User: The target is NusG, a bacterial transcription termination and antitermination protein. Its sequence is: MALKWYIVQVYSGFESKVKAALDDRIASSMHPEKFGGVVVPTEEIVELVKGKRKTSSRKFYPGYILVRMELDDETWHVINDTAKVSGFLGGREKPAPLSDEEAESILQRMEAGKLKPQPKYFFEYGDEIRVIAGPFKNFNGTVEDVNPEKGKIKVLVSIFGRSTPVELEFVQVTKL

The starting binder is a nanobody: EVQLVESGGGLVQAGGSLRLSCVASGISIEGHYMAWYRQPPGNERDWVATIGPKGTRYADSVKGRFTVSRDNAKNTLYLQMNSLEPEDTATYYCWDSLRNIWGQGTLVTVSS

This is the structural model for those sequences.
């Protein structure tokens, strides 16, 4: 007997509340053995807030949760009748299950994020940015080098037509 | 690597009690869906009990006699089996429903 993974669309921002509600409904359902878990896909991220490192969670599929279940009319209603659930991806007639390989990839990404939290900011060589803090505020520039482990970025800032290399922190820039 | 290892099976007289253990490694079981299944000789694997974030549920055939619990500090799932009957004879399996990982099972034999 194999349960399958299904993608369930929920109101964005309600993923954790829907998970809690589904866990309650599953606990009181006629056939709890037909459910294997409710997962909100998240990863840990690191950001600098006032110069201090903070770890938080980011949902990498906002508005979606994963449910491991045997799908039939009864279990469909347990999921679909829960507040703030929009429905199964692919609709009622042909819900599109994830393959075990696809689901495993997502679970591994969640586990990897817990061990090596990803930076909140993602910059690459050549990205165009604007400086939003510091003495070069409101100037535009192009990313020349990125040090994600230290949260530092080297940017060629254009000042009166001259390119000036400046080292900034991720929090001081935004992508255009 | 996620592994589940069951233990505690054996031969017991009808009316007796037995406690099965399932030690998990490579995954924390706190708050997760975990289950016990059993496979009677020559039969298909049957659901016994589920423990999830919001409580436990039992098959009708074991309700009131079996109790599932977990010890998060030892990362171990338990099945306490009381008032055992010959019909409870089976290989008992621990299941991590999230990763679809089964233990190798522990044999319980209940004699008349």
């Amino acid at each position: 007997m194999a349960l399958k993974w299904y993608i369930v669309q929920v109101y964005s921002g309600f993923e954790s509340k829907v998970k809690a509600a589904l866990d309650d409904r599953i606990a009181s359902s006629m056939h709890p053995e037909k459910f294997g878990g409710v997962v909100v896909p998240t990863e840990e991220i690191v950001e600098l807030v006032k110069g201090k490192r903070k770890t938080s969670s980011r949902k990498f599929y906002p508005g979606y949760i994963l449910v491991r279940m045997e799908l039939d009319d009864e279990t469909w209603h347990v999921i679909n009748d829960t507040a703030k659930v929009s429905g199964f991806l692919g609709g009622r007639e042909k819900p599109a299950p994830l393959s075990d390989e696809e689901a495993e990839s997502i679970l591994q990404r969640m586990e990897a994020g817990k061990l090596k939290p990803q930076p909140k900011y993602f910059f690459e060589y050549g990205d165009e940015i604007r400086v939003i803090a510091g003495p070069f505020k409101n100037f535009n520039g192009t990313v020349e080098d990125v040090n994600p482990e230290k949260g530092k970025i080297k940017v060629l800032v254009s000042i009166f037509g001259r390119s000036t290399p400046v080292e900034l922190e991720f929090v001081q820039v935004t992508k255009l | 690597e996620v592994q589940l290892v069951e233990s505690g099976g054996g031969l017991v007289q009808a009316g007796g009690s037995l406690r099965l253990s399932c030690v998990a490694s490579g995954i924390s079981i706190e708050g997760h869906y975990m289950a016990w299944y059993r496979q009677p000789p020559g039969n298909e694997r049957d659901w016994v009990a589920t423990i999830g974030p919001k409580g436990t549920r039992y098959a009708d055939s074991v309700k009131g006699r079996f109790t599932v619990s977990r010890d998060n500090a030892k990362n171990t799932l338990y099945l306490q089996m009381n008032s055992l009957e010959p019909e409870d004879t089976a290989t008992y399996y621990c299941w991590d429903s999230l990763r679809n990982i089964w233990g190798q099972g522990t044999l319980v034999t209940v004699s008349s």

Numbering runs sequentially along each chain, not by an antibody scheme. Where is the site?

Advisor: It spans the target's helix around Asp23, strands carrying Trp5, Gly36 and Arg68, adjoining loops, and the helix bearing Glu104 and Leu107. All structures and binding effects here are model predictions, not measurements.

User: In the binder's CDR3, Ser97 hydrogen-bonds to the target's Gly36 backbone and, through its own backbone, to Arg68. What does Ser97 to Gly do?

Advisor: By the model, binding becomes more likely, so this variant becomes the parent sequence. Gly97 only grazes those residues, while binder Asn100 gains contact with target Arg68. Glycine's flexibility may let the loop settle better.

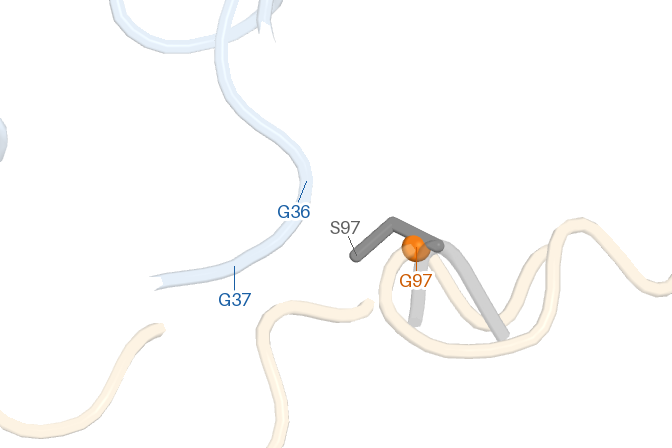
Ser97 to Gly beside target Gly36 and Gly37, with old side chains gray, new ones orange and target residues blue. Here and below, any dashes link polar atoms that lie close in one sampled model; only those that persist from model to model count as bonds in the text.

User: CDR2's Lys54 touches target Asp23 and forms a salt bridge with Asp24. What about Lys54 to Arg?

Advisor: The predicted chance of binding hardly moves, and Lys54 stays. Arginine makes the same contacts, as suits another long, positive side chain.

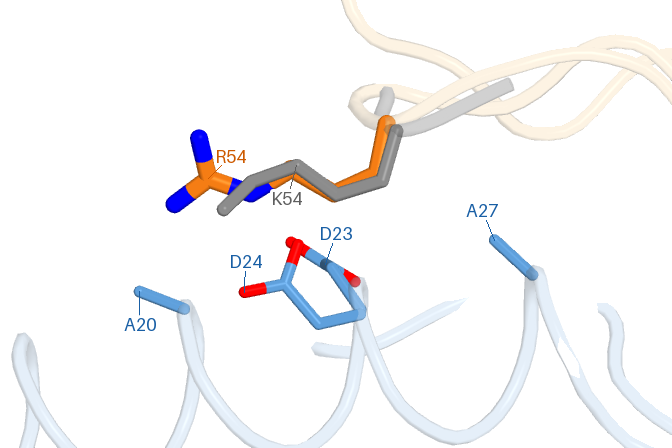
Lys54 to Arg near target Asp23 and Asp24.

User: And Arg99 to Lys, in CDR3, where the arginine pairs with target Glu104?

Advisor: Binding is about as likely in the model, so Arg99 remains. Lysine preserves the salt bridge, apparently making the two interchangeable.

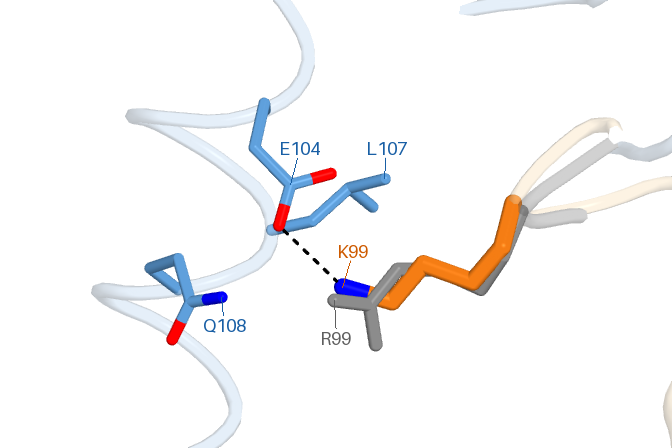
Arg99 to Lys near target Glu104 and Leu107.

User: What if Lys54 to Gly comes with Asn100 to Gln? The lysine meets target Asp23 and Asp24, and the asparagine meets Arg68.

Advisor: This variant is predicted to be more likely to bind, and both changes carry forward. Gly54 gives up the salt bridge. The longer Gln100 touches target Leu3 and Arg68 and hydrogen-bonds to Leu3's backbone, while binder Leu98's backbone bonds to Arg68. The salt bridge seems dispensable, but neither change can be credited alone.

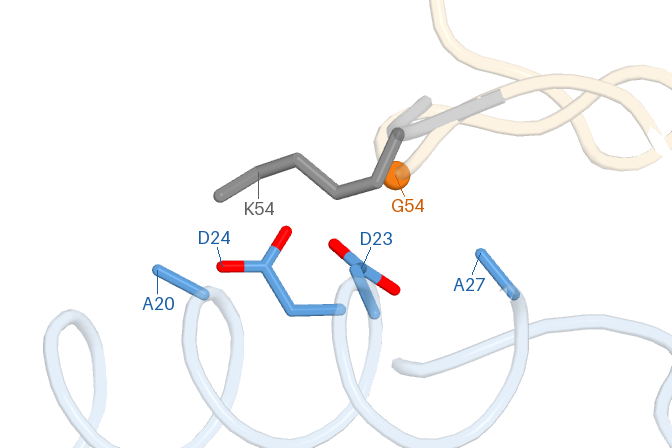
Lys54 to Gly near target Asp23, Asp24 and Ala27.

User: CDR2's Gly52 has no steady contact with the target. How does Gly52 to Thr fare?

Advisor: The model makes binding more likely, and Thr52 joins the parent sequence. It hydrogen-bonds to target Asp23's backbone and rests against Ala27. Binder Thr50 gains contact with target Pro32, though binder Arg57 loses its bond to Ala27's backbone. Threonine probably fills a gap, offering the helix both a hydroxyl and a methyl.

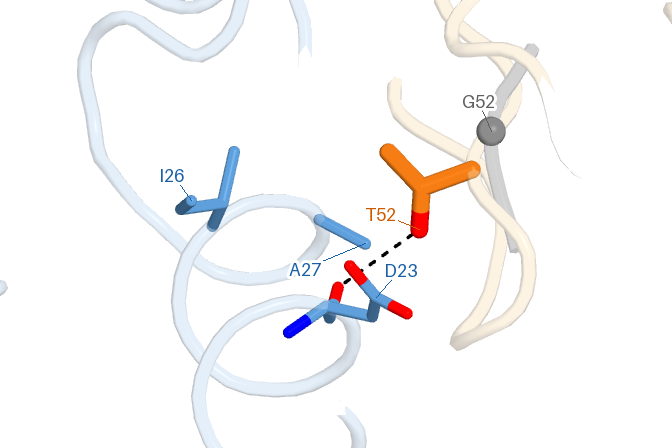
Gly52 to Thr beside target Asp23, Ile26 and Ala27.

User: Binder Arg99 now touches target Leu107 as well as pairing with Glu104. What about Arg99 to Phe?

Advisor: Predicted binding is essentially unchanged, and the parent sequence stands. Phenylalanine loses the salt bridge but keeps the Leu107 contact, suggesting that charge is optional here.

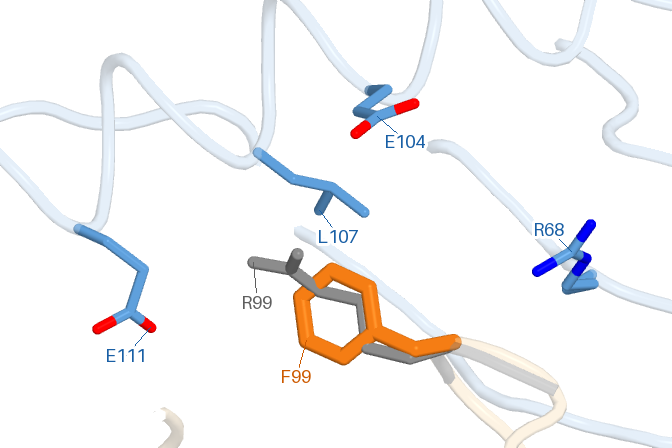
Arg99 to Phe near target Glu104 and Leu107.

User: Binder Leu98 lies against target Trp5 and Leu107, with its backbone bonded to Gly36 and Arg68. What does Leu98 to Gln do?

Advisor: It leaves the modelled likelihood of binding much the same, so leucine stays. Glutamine retains all these contacts, perhaps because it is similar in size and the hydrogen bonds need only the backbone.

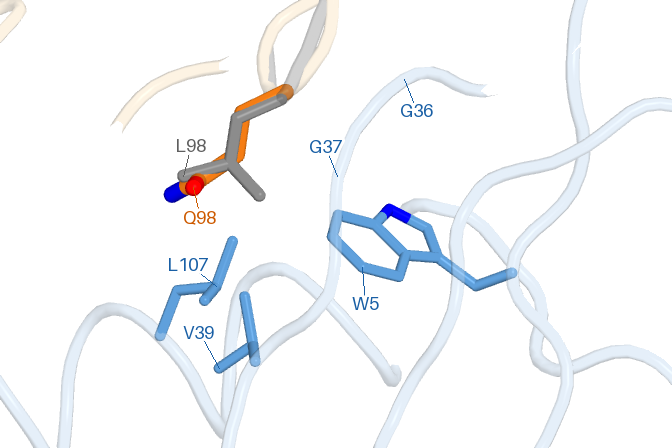
Leu98 to Gln among target Trp5, Gly36 and Leu107.

User: And Gln100 to Val? The glutamine touches target Arg68 and Leu3, bonding to Leu3's backbone.

Advisor: The model sees little difference, and Gln100 is kept. Valine holds on to Arg68 but loses Leu3, so that hydrogen bond appears inessential.

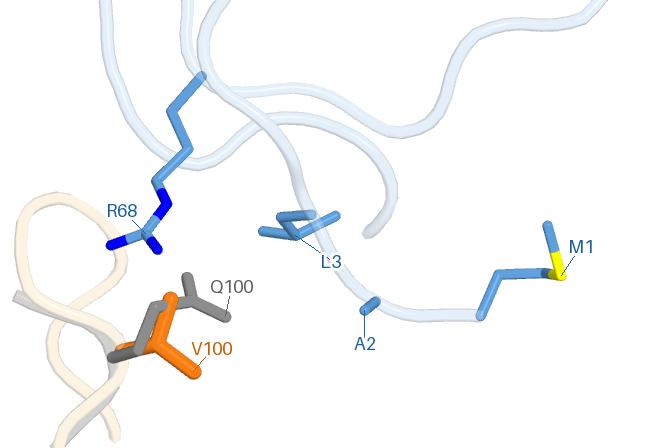
Gln100 to Val near target Leu3 and Arg68.

User: Binder Gly54 just brushes target Asp23, Asp24 and Ala27. What happens with Gly54 to Pro?

Advisor: Binding becomes less likely by the model, so glycine remains. Proline contacts both aspartates, but binder Thr52 loses its hydrogen bond and Thr50 leaves target Pro32. The rigid ring may distort CDR2.

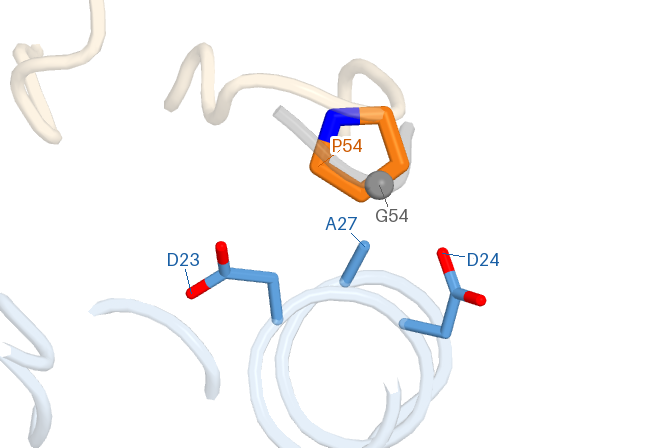
Gly54 to Pro beside target Asp23, Asp24 and Ala27.

User: What about Thr52 to Ser with Gly55 to Phe? Thr52 bonds to target Asp23's backbone and touches Ala27, which Gly55 only skims.

Advisor: The pair is predicted to be far less likely to bind and is dropped. Ser52 lacks the hydrogen bond, Phe55 presses against target Asp23, Asp24 and Ala27, and binder Trp47 and Thr50 lose target Pro32. The bulky ring could displace the loop, or the missing methyl could matter.

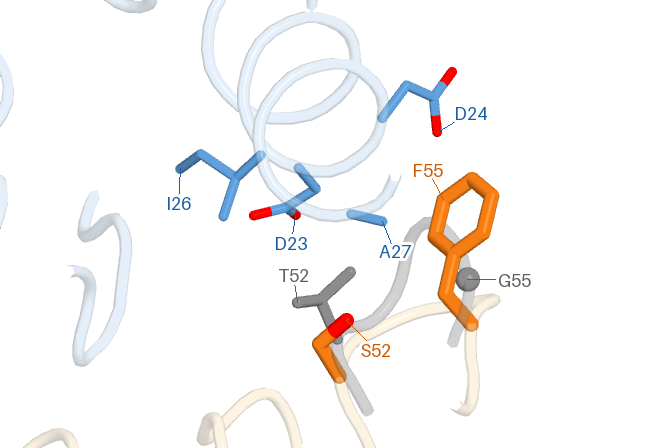
Gly55 to Phe and Thr52 to Ser near target Asp23, Asp24 and Ala27.

User: CDR2's Pro53 sits against target Asp23. How about Pro53 to Met?

Advisor: The model rates this variant less likely to bind, so proline stays. Methionine still touches Asp23, and the contacts explain little. Proline may help hold the loop's shape.

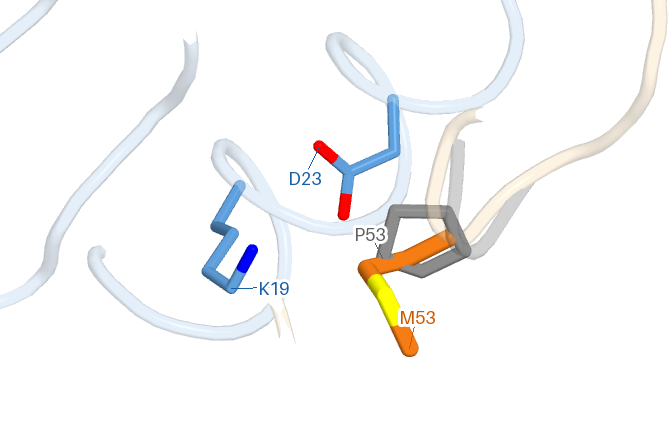
Pro53 to Met near target Lys19 and Asp23.

User: CDR1's Tyr33 hydrogen-bonds to target Asp23 and also touches Ile26, Phe35, Gly36 and Gly37. What does Tyr33 to Val do?

Advisor: It makes binding far less likely in the model, and is not kept. Valine contacts Phe35 and Gly36, with a backbone bond to Gly36, but loses Asp23, Ile26 and Gly37. It seems unable to span helix and strand as tyrosine does.

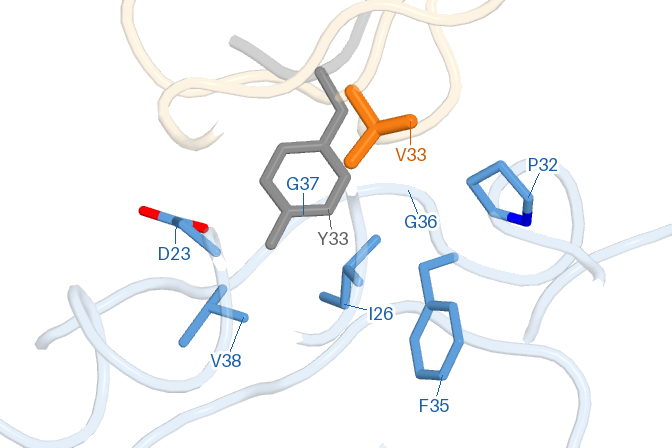
Tyr33 to Val among target Asp23, Ile26, Phe35 and Gly36.

User: Consider Thr56 to Met with Arg57 to Tyr, in CDR2. Thr56 grazes target Ala27, while Arg57 touches Ala27 and Pro32 and bonds to Ser29's backbone.

Advisor: Predicted binding is much less likely, so neither is adopted. Met56 finds no steady partner, and Tyr57 meets target Ala27 and Ser28 but loses Ser29 and Pro32. Binder Thr52's hydrogen bond also goes. Arginine's reach may matter, though either change could be responsible.

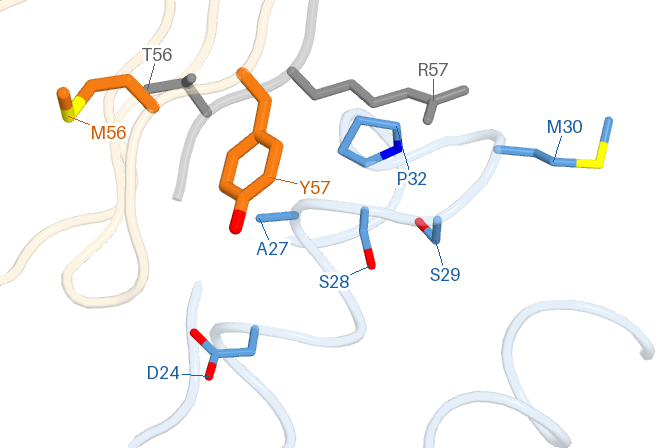
Arg57 to Tyr and Thr56 to Met near target Ala27, Ser29 and Pro32.

User: And Tyr33 to Arg, replacing the ring that links target Asp23 and Ile26 to the Gly36 strand?

Advisor: By the model, this variant is far less likely to bind, and tyrosine stays. The prediction settles on no reliable arrangement, so contacts offer no explanation. A flexible, charged side chain may suit this partly nonpolar spot poorly.

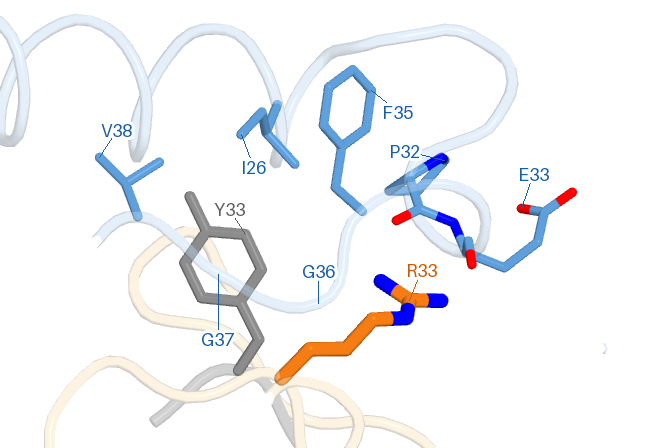
Tyr33 to Arg near target Ile26, Phe35 and Gly36.

User: What about Pro53 to Asn with Gly97 to Ser? Pro53 contacts target Asp23, and Gly97 lightly touches Gly36 and Arg68.

Advisor: Together they make predicted binding less likely, leaving the parent sequence unchanged. Asn53 hydrogen-bonds to Asp23 and Ser97 contacts Gly36, but binder Trp47 and Thr50 lose target Pro32. Both changes may contribute, since replacing Pro53 and having Ser97 each fare worse in earlier comparisons.

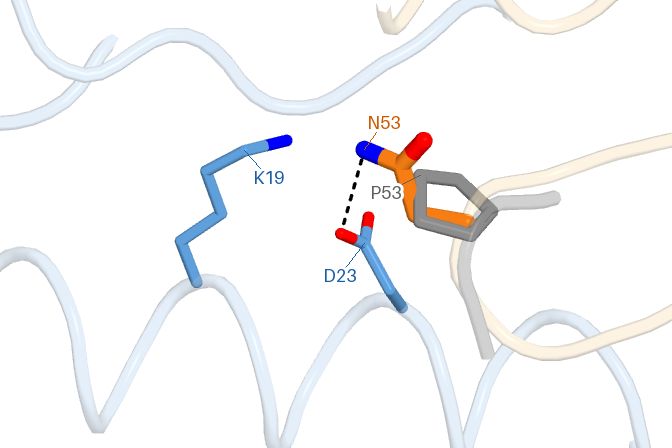
Pro53 to Asn near target Lys19 and Asp23.

User: And Tyr33 to Gln with Leu98 to Phe? Tyr33 spans target Asp23, Ile26 and Phe35 through Gly37, while Leu98 touches Trp5 and Leu107 and bonds to Gly36 and Arg68.

Advisor: The model finds binding far less likely, and both are discarded. Gln33 bonds to the backbone of target Pro32 and Phe35 but loses Asp23 and Ile26. Phe98 adds Gly37 and Val39 but loses the Arg68 bond. Removing tyrosine is the likelier cause, given its other replacements, though phenylalanine is never tested alone.

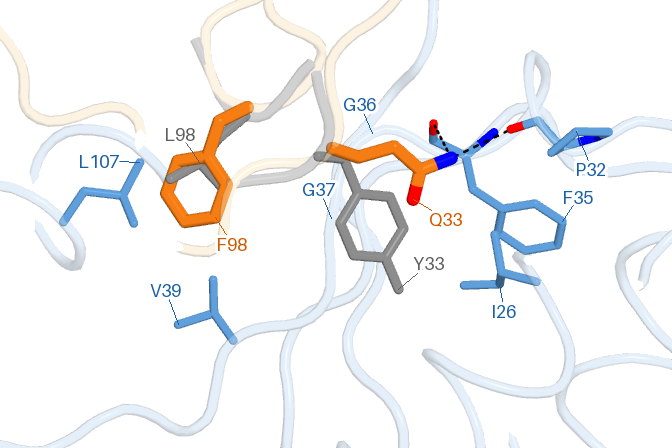
Tyr33 to Gln and Leu98 to Phe near target Ile26, Phe35, Val39 and Leu107.

User: Which design is best overall?

Advisor: The one combining Gly52 to Thr, Lys54 to Gly, Ser97 to Gly and Asn100 to Gln. It has a confidently predicted interface and, by the model, is far more likely to bind than the start. Its sequence is: EVQLVESGGGLVQAGGSLRLSCVASGISIEGHYMAWYRQPPGNERDWVATITPGGTRYADSVKGRFTVSRDNAKNTLYLQMNSLEPEDTATYYCWDGLRQIWGQGTLVTVSS

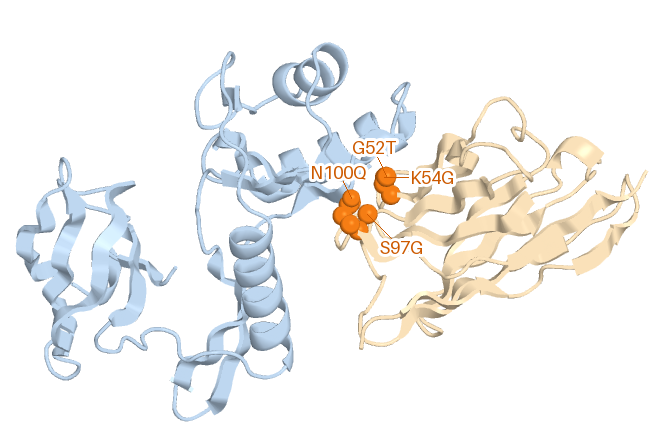
The final complex, with the target pale blue, the binder pale orange and changed side chains as orange spheres.

User: What does this target want from a binder?

Advisor: The predictions favor tyrosine at binder position 33, bridging target Asp23 and the Gly36 strand. In CDR2 they favor Thr52 against the helix, Pro53 and a flexible Gly54, and probably a small residue at 55 and Arg57 reaching target Ser29 and Pro32. Binder Trp47 and Thr50 also meet Pro32, and Trp95 meets target Leu3.

In CDR3 they favor Gly97, followed by a residue whose backbone bonds to target Gly36 and Arg68. Side chains here look more forgiving: Leu or Gln at 98, Arg, Lys or Phe at 99, and Gln or Val at 100. Neither salt bridge, to target Asp24 or Glu104, appears necessary. The predictions argue against replacing Tyr33 or Pro53, putting proline at 54 and, less certainly, adding bulk at 55.